# Reading a Nanobody Interface, Replacement by Replacement

The target was a cyclophilin-like domain-containing protein from Flavobacteriales. The binder was a nanobody, which meets its target mainly through three loops, CDR1, CDR2 and CDR3. Residues are numbered sequentially along each chain as shown, not by an antibody scheme.

Target sequence: MKKILYTLLIFASATVFGQKSNTVKFAVANNAIGTVNMFEANKQFIQSMHVYKSAATLPQDLKKFSDISDRGLAEIKFKKDFGTLDFLSAGSLNEQYKLPKDQPVMVEGYEIPSDTNIFAEMIKTAEVKDVNGKKMLFISAK

Starting binder sequence: DVQLVESGGGLVQPGGSLRLSCAASESGFRLSGMAWYRQGPGEQRELVAVIIGQGVANYADSVKGRFTISRDNAKNMVYLLMSNLRPEDTAVYYCNRYGRTPWGQGTQVTVSS

The predicted pose of the binder on its target:
């Protein structure tokens, strides 16, 4: 009986991993944002992934990510006994580019508040651009 | 917590080169916002170079064009290639996650004519 239950749980976990949505862009883990593609490249750290198809379906503890969830949001849980991916705040990124710490950062076209944590592994390019006379940091995961 | 060990320092003549290494003590952890700092005699610790994500790097003006920060995520290593070294580059060099404590022992670089 317990062995059958474990088999069903393993099957359900594998099914959840196998249902990645190609339209979902962002994922969250440990209150930090990354891209679904970044986590797919780091599957060895991941215990589970759950996809919410829209901002309207987010549970209460994820509603703070509503502004990046117009294409849905994946919730990631890391394996407890393995290493994890590191993250830093958008404000820390601003400081590295000599920008005011408390201004937002543009990530994949989304405006991200300075206190939001971002997995550094998702960052492929970073560029300071002038937007209406104000310098802002633009991050791409491509 | 990830432990970081610096190595590769030494005595070098002006104009010479060194490569510093920063090894993470924990397997499977990706080092994402990594930095090299340095502290010369009687000076405050200063940021030298930062590497983020897939290799986005920034440098202090005093080392730009001479130093290159890089990383090898498969080996959990961060490097600082120092070229065209000057006596003012003499310092203890530290690696750490950007903005984090505590500090390791560092590695001494001495540039002496």
């Amino acid at each position: 009986m317990k062995k059958i239950l474990y088999t069903l749980l393993i099957f359900a976990s594998a099914t959840v991993f196998g249902q990645k949505s190609n339209t979902v862009k962002f994922a969250v883990a440990n209150n930090a944002i990354g891209t679904v593609n970044m986590f797919e490249a780091n599957k060895q750290f991941i215990q589970s992934m759950h996809v919410y198809k829209s901002a309207a379906t987010l549970p209460q503890d994820l509603k703070k990510f509503s502004d990046i969830s117009d294409r849905g949001l994946a919730e990631i849980k890391f394996k407890k006994d393995f290493g994890t991916l590191d993250f830093l705040s958008a404000g820390s990124l601003n400081e590295q580019y000599k920008l005011p710490k408390d201004q937002p950062v543009m990530v994949e076209g989304y405006e991200i508040p300075s206190d939001t944590n971002i997995f550094a592994e998702m960052i492929k390019t970073a560029e300071v651009k002038d937007v209406n006379g104000k310098k802002m940091l633009f991050i791409s995961a491509k | 917590d990830v432990q970081l060990v610096e190595s590769g320092g030494g005595l070098v003549q002006p104009g010479g080169s060194l490569r510093l290494s920063c090894a993470a003590s924990e397997s499977g952890f990706r080092l994402s916002g990594m930095a090299w700092y340095r502290q010369g005699p009687g000076e405050q610790r200063e940021l030298v170079a930062v590497i983020i994500g897939q290799g986005v790097a920034n440098y202090a003006d005093s080392v730009k064009g001479r130093f290159t920060i890089s990383r090898d995520n498969a080996k959990n290593m961060v490097y600082l290639l120092m070229s065209n070294l000057r006596p003012e580059d003499t310092a203890v060099y530290y690696c750490n996650r950007y903005g984090r404590t505590p500090w390791g022992q560092g590695t001494q670089v001495t540039v002496s004519s």

Every structure here was modelled, and every verdict on binding was a computed one; nothing was measured, so real binding remains unknown.

In the starting model, CDR1 placed the binder's R30 against the target's L85 and in a salt bridge with E121, while S32 lay against D86. In CDR2, V50 and I52 touched the target's helix residue Q96, and V56 met T125 on a strand. Q54 used its side chain to hydrogen-bond to the backbone of E121, and its own backbone paired with that of I123. In CDR3, R97 and R100 both formed salt bridges with the target's D86, and Y98 rested on S92 and Q96. Framework residue D61 formed a salt bridge with K98.

Each mutant below was built on the baseline, meaning the best-ranked design up to that point.

## Y98H

This mutant exchanged the CDR3 tyrosine for histidine. Predicted affinity was about the same, so the baseline stayed as it was. Y98 had rested on the target's S92 and Q96. The model gave no dependable placement for the mutant, so the contacts do not explain the result. Histidine is smaller than tyrosine but also aromatic, which may be why the swap was tolerated.

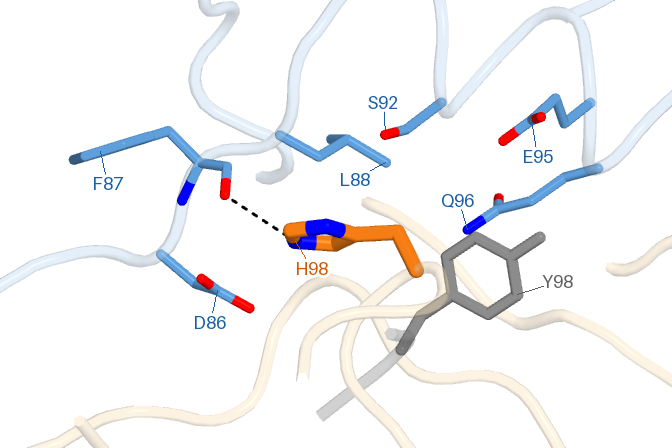
Y98H in close-up, with the old side chain in gray, the new one in orange and target residues including D86, L88, S92 and Q96 in blue. Throughout, dashed lines are the polar contacts of just the one model drawn; the text counts only contacts that most of the models share.

## M34L

Here a CDR1 methionine became leucine, one hydrophobic residue for another. Predicted affinity was higher, and L34 was carried forward. Neither side chain held a steady contact with the target, so any benefit was probably indirect. Elsewhere in the binder, L47 now met the target's Q96, V56 reached A126, and R71 formed a salt bridge with E121. In exchange, S32 left D86 and D61 lost its salt bridge with K98. These shifts do not settle the cause.

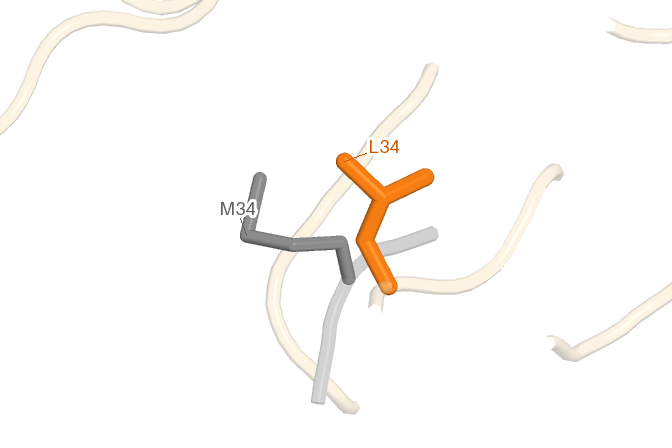
M34L in close-up, with no target residue near enough to be drawn.

## F29R/Q54R/V56I/Y98H

This mutant combined replacements in all three loops. It was predicted to diminish binding greatly, and the baseline was kept. In that baseline, F29 touched the target's T84, V56 lay along K124, T125 and A126, and Y98 rested on L88. Q54 kept its two hydrogen bonds, to E121 and I123, and also touched I123 and K124. No reliable pose emerged for the mutant. One plausible problem was Q54R, which brought a positive charge near the positively charged K124, but the four replacements were not separated.

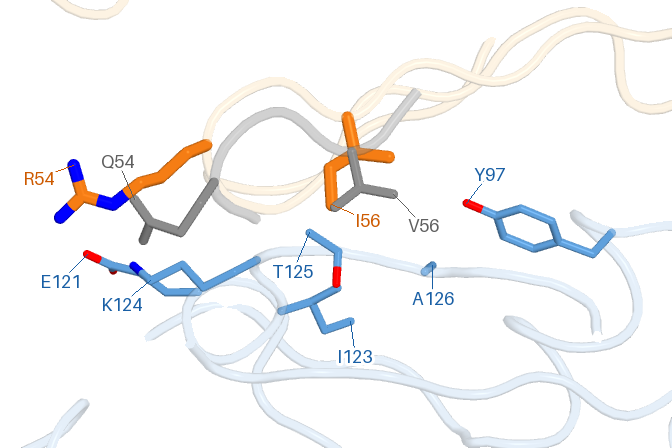
V56I and Q54R in close-up, with target residues including E121, I123, K124 and T125.

## G28Y/V50I

One replacement fell in CDR1 and the other in CDR2. The pair left predicted affinity roughly level, and neither was adopted. G28 had only grazed the target's T84, and Y28 did little more, brushing G83 and T84. At position 50, valine's light touch on Q96 became a fuller contact with isoleucine, which is larger. Meanwhile, V56 lost A126. A small gain and a small loss may have cancelled out.

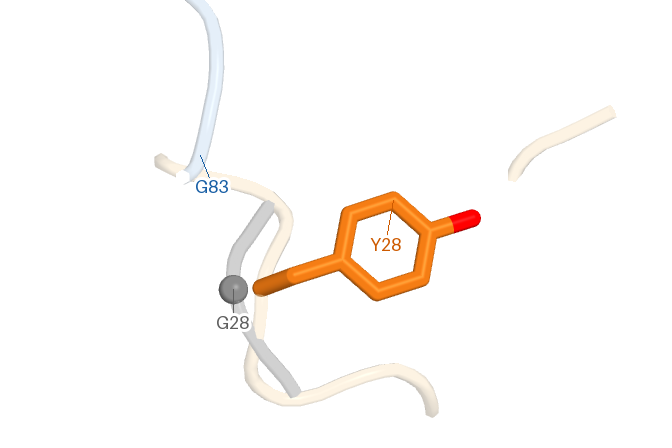
G28Y in close-up, with the old binder laid onto the new pose and target residue G83 drawn.

## A57I

This mutant put isoleucine in place of a CDR2 alanine. The replacement was predicted to boost binding, and I57 joined the baseline. Neither residue had a steady contact with the target, and no other contact change accounted for the gain. Isoleucine is bulkier and more hydrophobic than alanine, but how that helped is unclear.

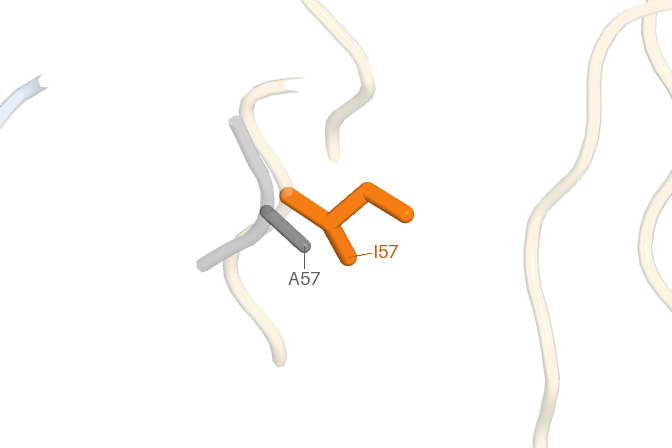
A57I in close-up, with no target residue near enough to be drawn.

## R30Y/V50N/I52V/V56W

Four replacements were made together, one in CDR1 and three in CDR2. Predicted affinity was far lower, and the baseline did not change. Before the change, R30 lay against the target's F45, V50 against Q96, and V56 against K124, T125 and A126. I52 lightly touched L93, Q96, A120 and I123. The mutant could not be placed reliably. Tryptophan is much larger than valine and may not have fitted at position 56, though any of the four could have contributed.

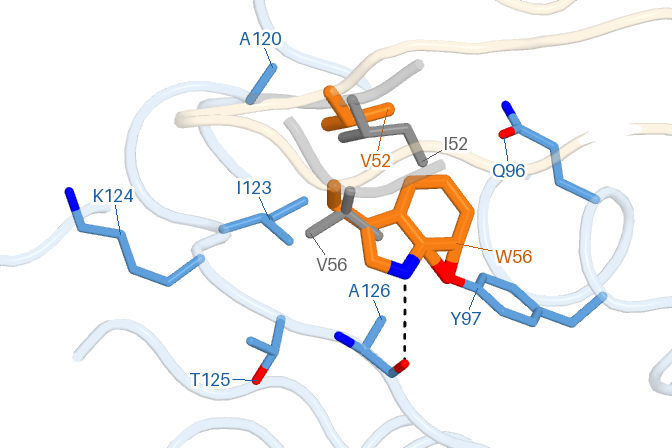
V56W and I52V in close-up, with target residues including Q96, I123, K124 and T125.

## G28S

The CDR1 glycine was replaced by serine. No real change in affinity was predicted, and G28 was retained. Glycine had brushed the target's G83 and T84, and serine brushed only T84. With so little contact either way, a small polar side chain probably had little to act on.

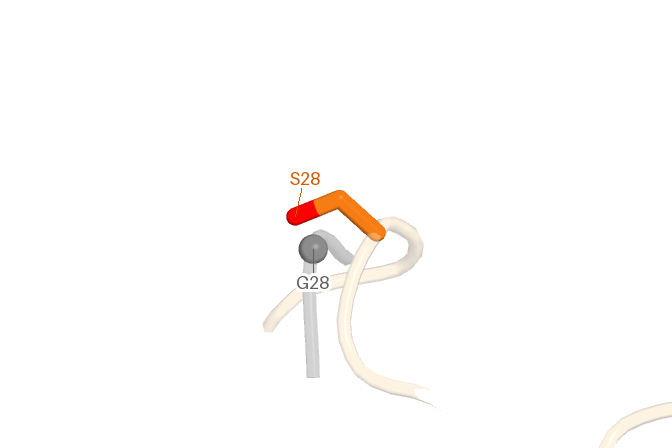
G28S in close-up, with no target residue near enough to be drawn.

## Y98H on the updated baseline

The CDR3 replacement of tyrosine by histidine was made again, now alongside L34 and I57. Predicted affinity again held steady, and Y98 stayed. This time the mutant could be placed. Y98 had rested on the target's L88 and Q96; H98 kept L88 and formed a hydrogen bond to Q96. That bond may have made up for the smaller ring.

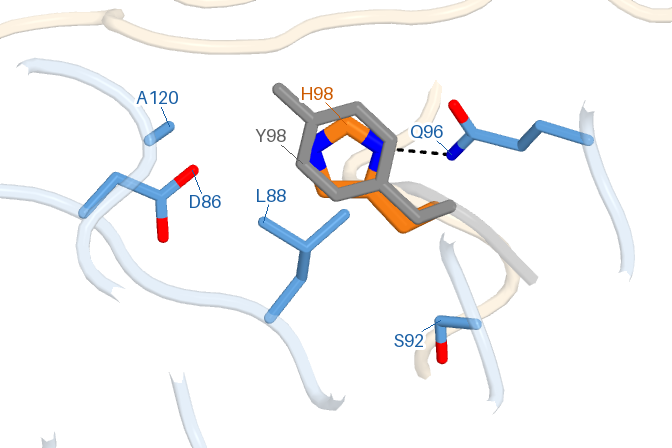
Y98H in close-up, with target residues including D86, L88, S92 and Q96.

## I52Y/G53W

Two neighboring CDR2 residues were exchanged for large aromatic ones. The mutant's predicted affinity was far lower, and the baseline stood. I52 had lightly touched the target's L93, Q96, A120 and I123, and G53 had skimmed A120, E121 and I123. No dependable pose was found. The added bulk may have been too much for this close-fitting stretch, but the pair does not show which residue mattered more.

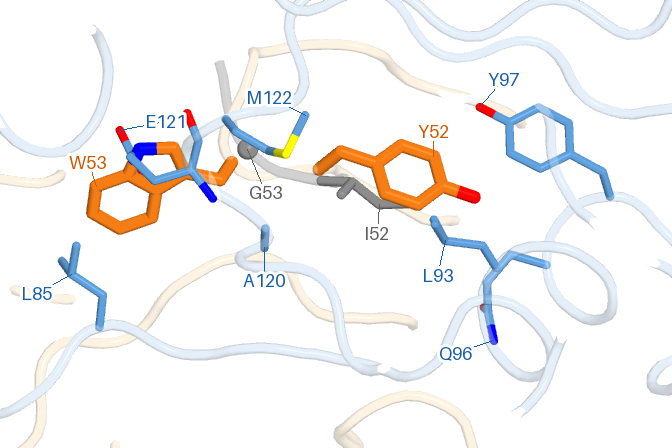
I52Y and G53W in close-up, laid onto the earlier design's pose, with target residues including L93, Q96, A120 and E121.

## R97Y

A single CDR3 arginine became tyrosine. This was predicted to diminish binding severely, and R97 was kept. R97 had formed a salt bridge with the target's D86. Tyrosine carries no positive charge and cannot replace that bridge, which likely explains much of the loss. The mutant itself had no trustworthy pose, but with only one replacement, the effect belonged to this position.

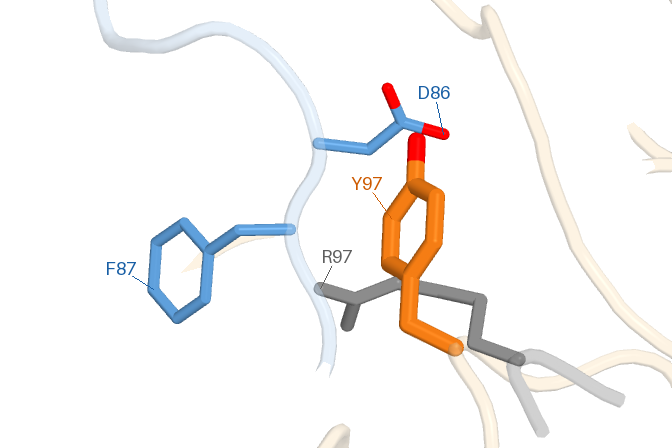
R97Y in close-up, with target residues D86 and F87.

## V50A/G53P/N58R/Y98R

This mutant changed three CDR2 residues and one in CDR3. Predicted affinity dropped sharply, and nothing was carried forward. V50 had rested on the target's Q96, G53 had skimmed A120, E121 and I123, and Y98 had covered L88 and Q96. N58 had touched Y97 while its side chain hydrogen-bonded to the backbone of Q96. The new contacts could not be modelled with confidence. Y98R set a charged group against nonpolar L88, a likely mismatch, though its share of the loss is unknown.

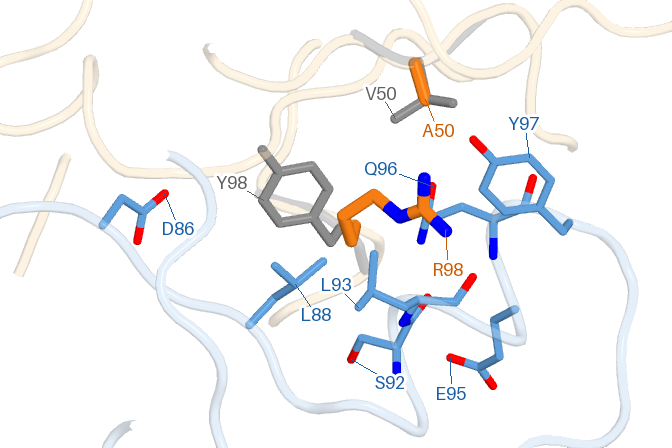
Y98R and V50A in close-up, laid onto the earlier design's pose, with target residues including L88, S92, Q96 and Y97.

## G33L/N58F

Leucine replaced a CDR1 glycine, and phenylalanine replaced a CDR2 asparagine. Together they were predicted to boost binding by a large margin, and both entered the baseline. G33 had only skimmed the target's D86, whereas L33 lay against D86 and L88. F58 gave up the hydrogen bond to Q96's backbone but rested on Q96 and Y97. Nearby, F29 gained G83, R30 gained E121 and Q54 gained I123, while S32 lost a hydrogen bond to E121. New nonpolar contact with L88 may have helped, but the pair shared the credit.

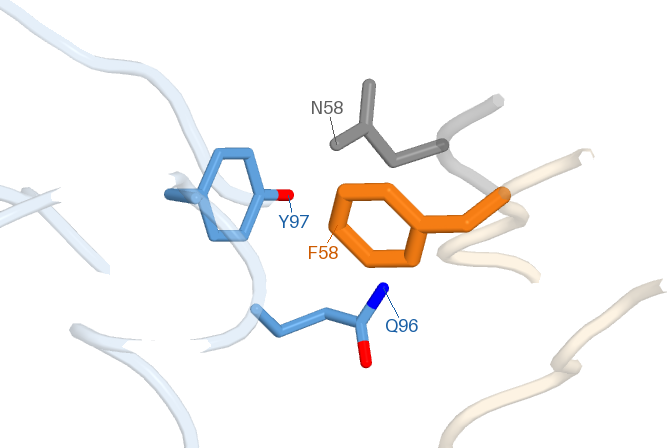
N58F in close-up, with target residues Q96 and Y97.

## S32Y/L33R/V50W/V56Q

Two CDR1 and two CDR2 residues changed at once. Predicted affinity was much lower, so the baseline remained. S32 had rested on the target's E121, L33 on D86 and L88, and V56 on T125 and A126, while V50 only grazed Q96. The mutant lacked a dependable pose. L33R exchanged a nonpolar side chain for a charged one beside L88, a plausible weakness, but no replacement was tested alone.

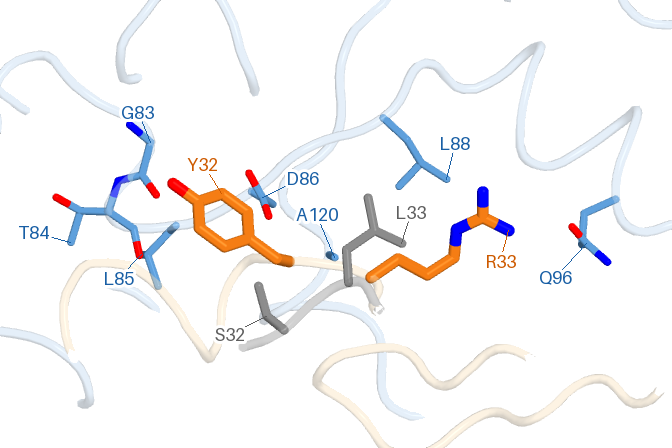
L33R and S32Y in close-up, laid onto the earlier design's pose, with target residues including D86, L88, Q96 and A120.

## F58N/G99N

Asparagine returned at CDR2 position 58 and also replaced a CDR3 glycine. Predicted affinity barely moved, and the baseline was unchanged. F58 had rested on the target's Q96 and Y97; N58 instead formed a hydrogen bond to Q96. Position 99 had no steady contact before or after. R30 gained F45, L33 gained A120 and I52 gained L93, while R100 lost its hydrogen bond to the backbone of F87. Polar and aromatic side chains thus seemed interchangeable at position 58, as far as a paired test can show.

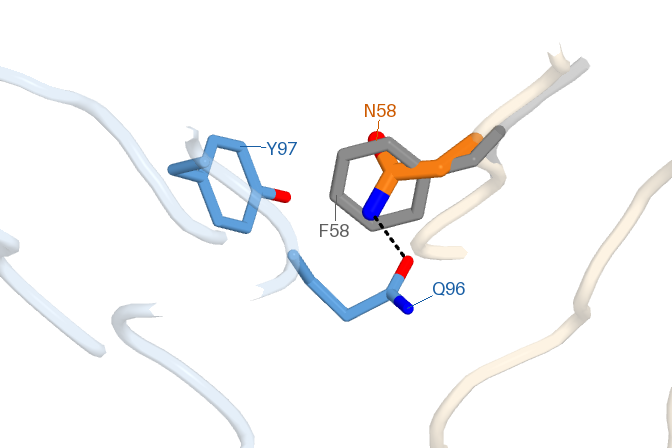
F58N in close-up, with target residues Q96 and Y97.

## V50Q/G53V/Q54I/R100Y

Three CDR2 replacements were joined by one in CDR3. The mutant was predicted to diminish binding drastically, and the baseline held. V50 and G53 had made only light contacts. Q54, however, had hydrogen-bonded to the target's E121 and I123, and R100 had bridged to D86 and hydrogen-bonded to F87's backbone. No reliable pose was available. Isoleucine's side chain cannot hydrogen-bond and tyrosine lacks arginine's charge, so lost polar contacts were a likely cause, though not an isolated one.

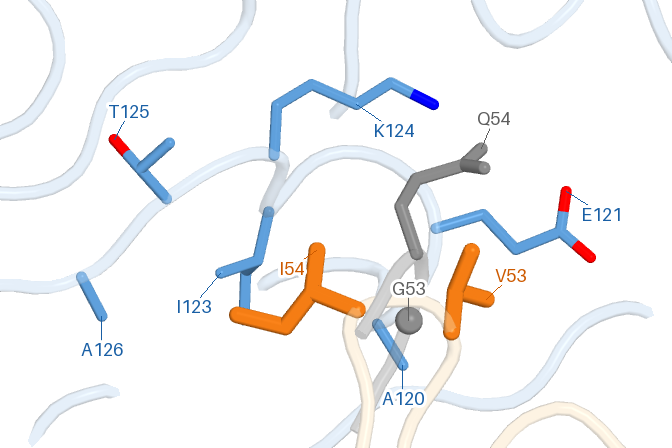
Q54I and G53V in close-up, with target residues including E121, I123, K124 and T125.

## G28I/F29R/S32Y/F58N

Three CDR1 replacements were combined with asparagine at CDR2 position 58. Predicted affinity was higher, and all four were carried forward. I28 and R29 had no steady target contact, although F29 had touched G83 and T84. S32 had met only E121; Y32 rested on A120 and E121, and its backbone hydrogen-bonded to D86. N58 kept Y97 but not Q96. L33 gained F87 and a backbone hydrogen bond to D86. R30 moved from L85 and E121 to F45, and R100 lost F87's backbone. Tyrosine's larger surface may have helped, but the four were not separated.

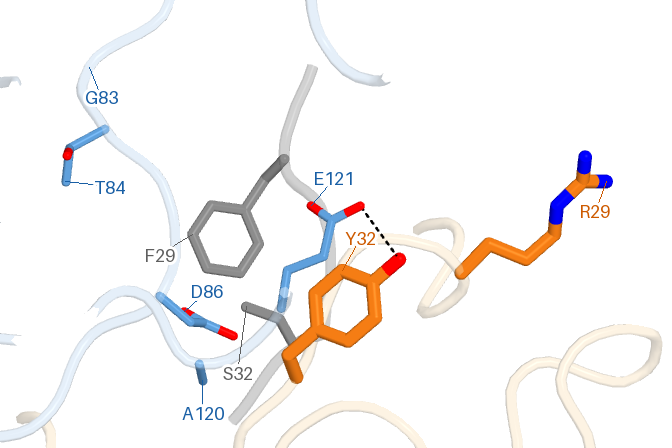
S32Y and F29R in close-up, with target residues including G83, T84, D86 and E121.

## The best design

The last baseline was the best design overall, with predicted affinity far higher than the start. It differed by G28I, F29R, S32Y, G33L, M34L and A57I; position 58 was asparagine again.

Best binder sequence: DVQLVESGGGLVQPGGSLRLSCAASESIRRLYLLAWYRQGPGEQRELVAVIIGQGVINYADSVKGRFTISRDNAKNMVYLLMSNLRPEDTAVYYCNRYGRTPWGQGTQVTVSS

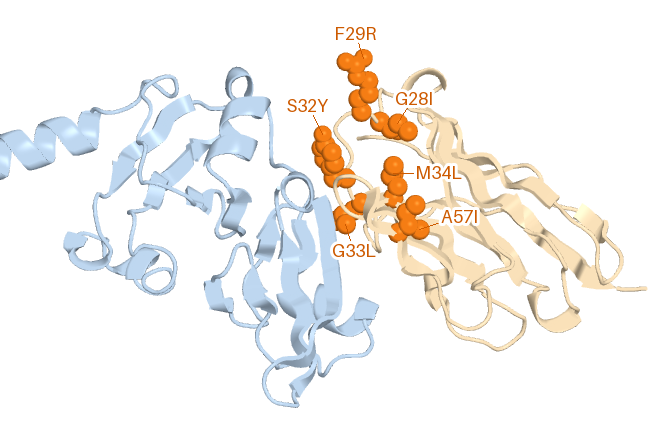
The whole modelled complex, with the target in pale blue, the binder in pale orange and the side chains that differ from the start as orange spheres.

## What this target wants from a binder

The predictions favored positive charge in CDR3 facing the target's D86. R97 had the clearest support, since it was tested alone; R100 made the same kind of bridge but was changed only within a group. Position 98 accepted tyrosine or histidine against L88 and Q96, while arginine appeared only in a mutant that ranked far lower.

In CDR1, the predictions favored leucine at 33, against D86, F87, L88 and A120, and tyrosine at 32, near A120 and E121. Both arrived in combinations, and Y32 also appeared in a poor one. Position 28 mattered little when changed to serine alone.

In CDR2, they favored keeping Q54 for its hydrogen bonds to E121 and I123, I52 beside L93 and I123, and V56 beside T125 and A126. Every mutant that altered one of these, or G53, ranked far lower, always with other changes present. Position 58 worked with asparagine or phenylalanine, and position 50 tolerated isoleucine.

The predictions advised against removing the charge at 97 and, more tentatively, against bulky residues at 52 and 53 or a charge at 33. M34L and A57I add a caution: both raised predicted affinity without touching the target, so a contact map does not show everything.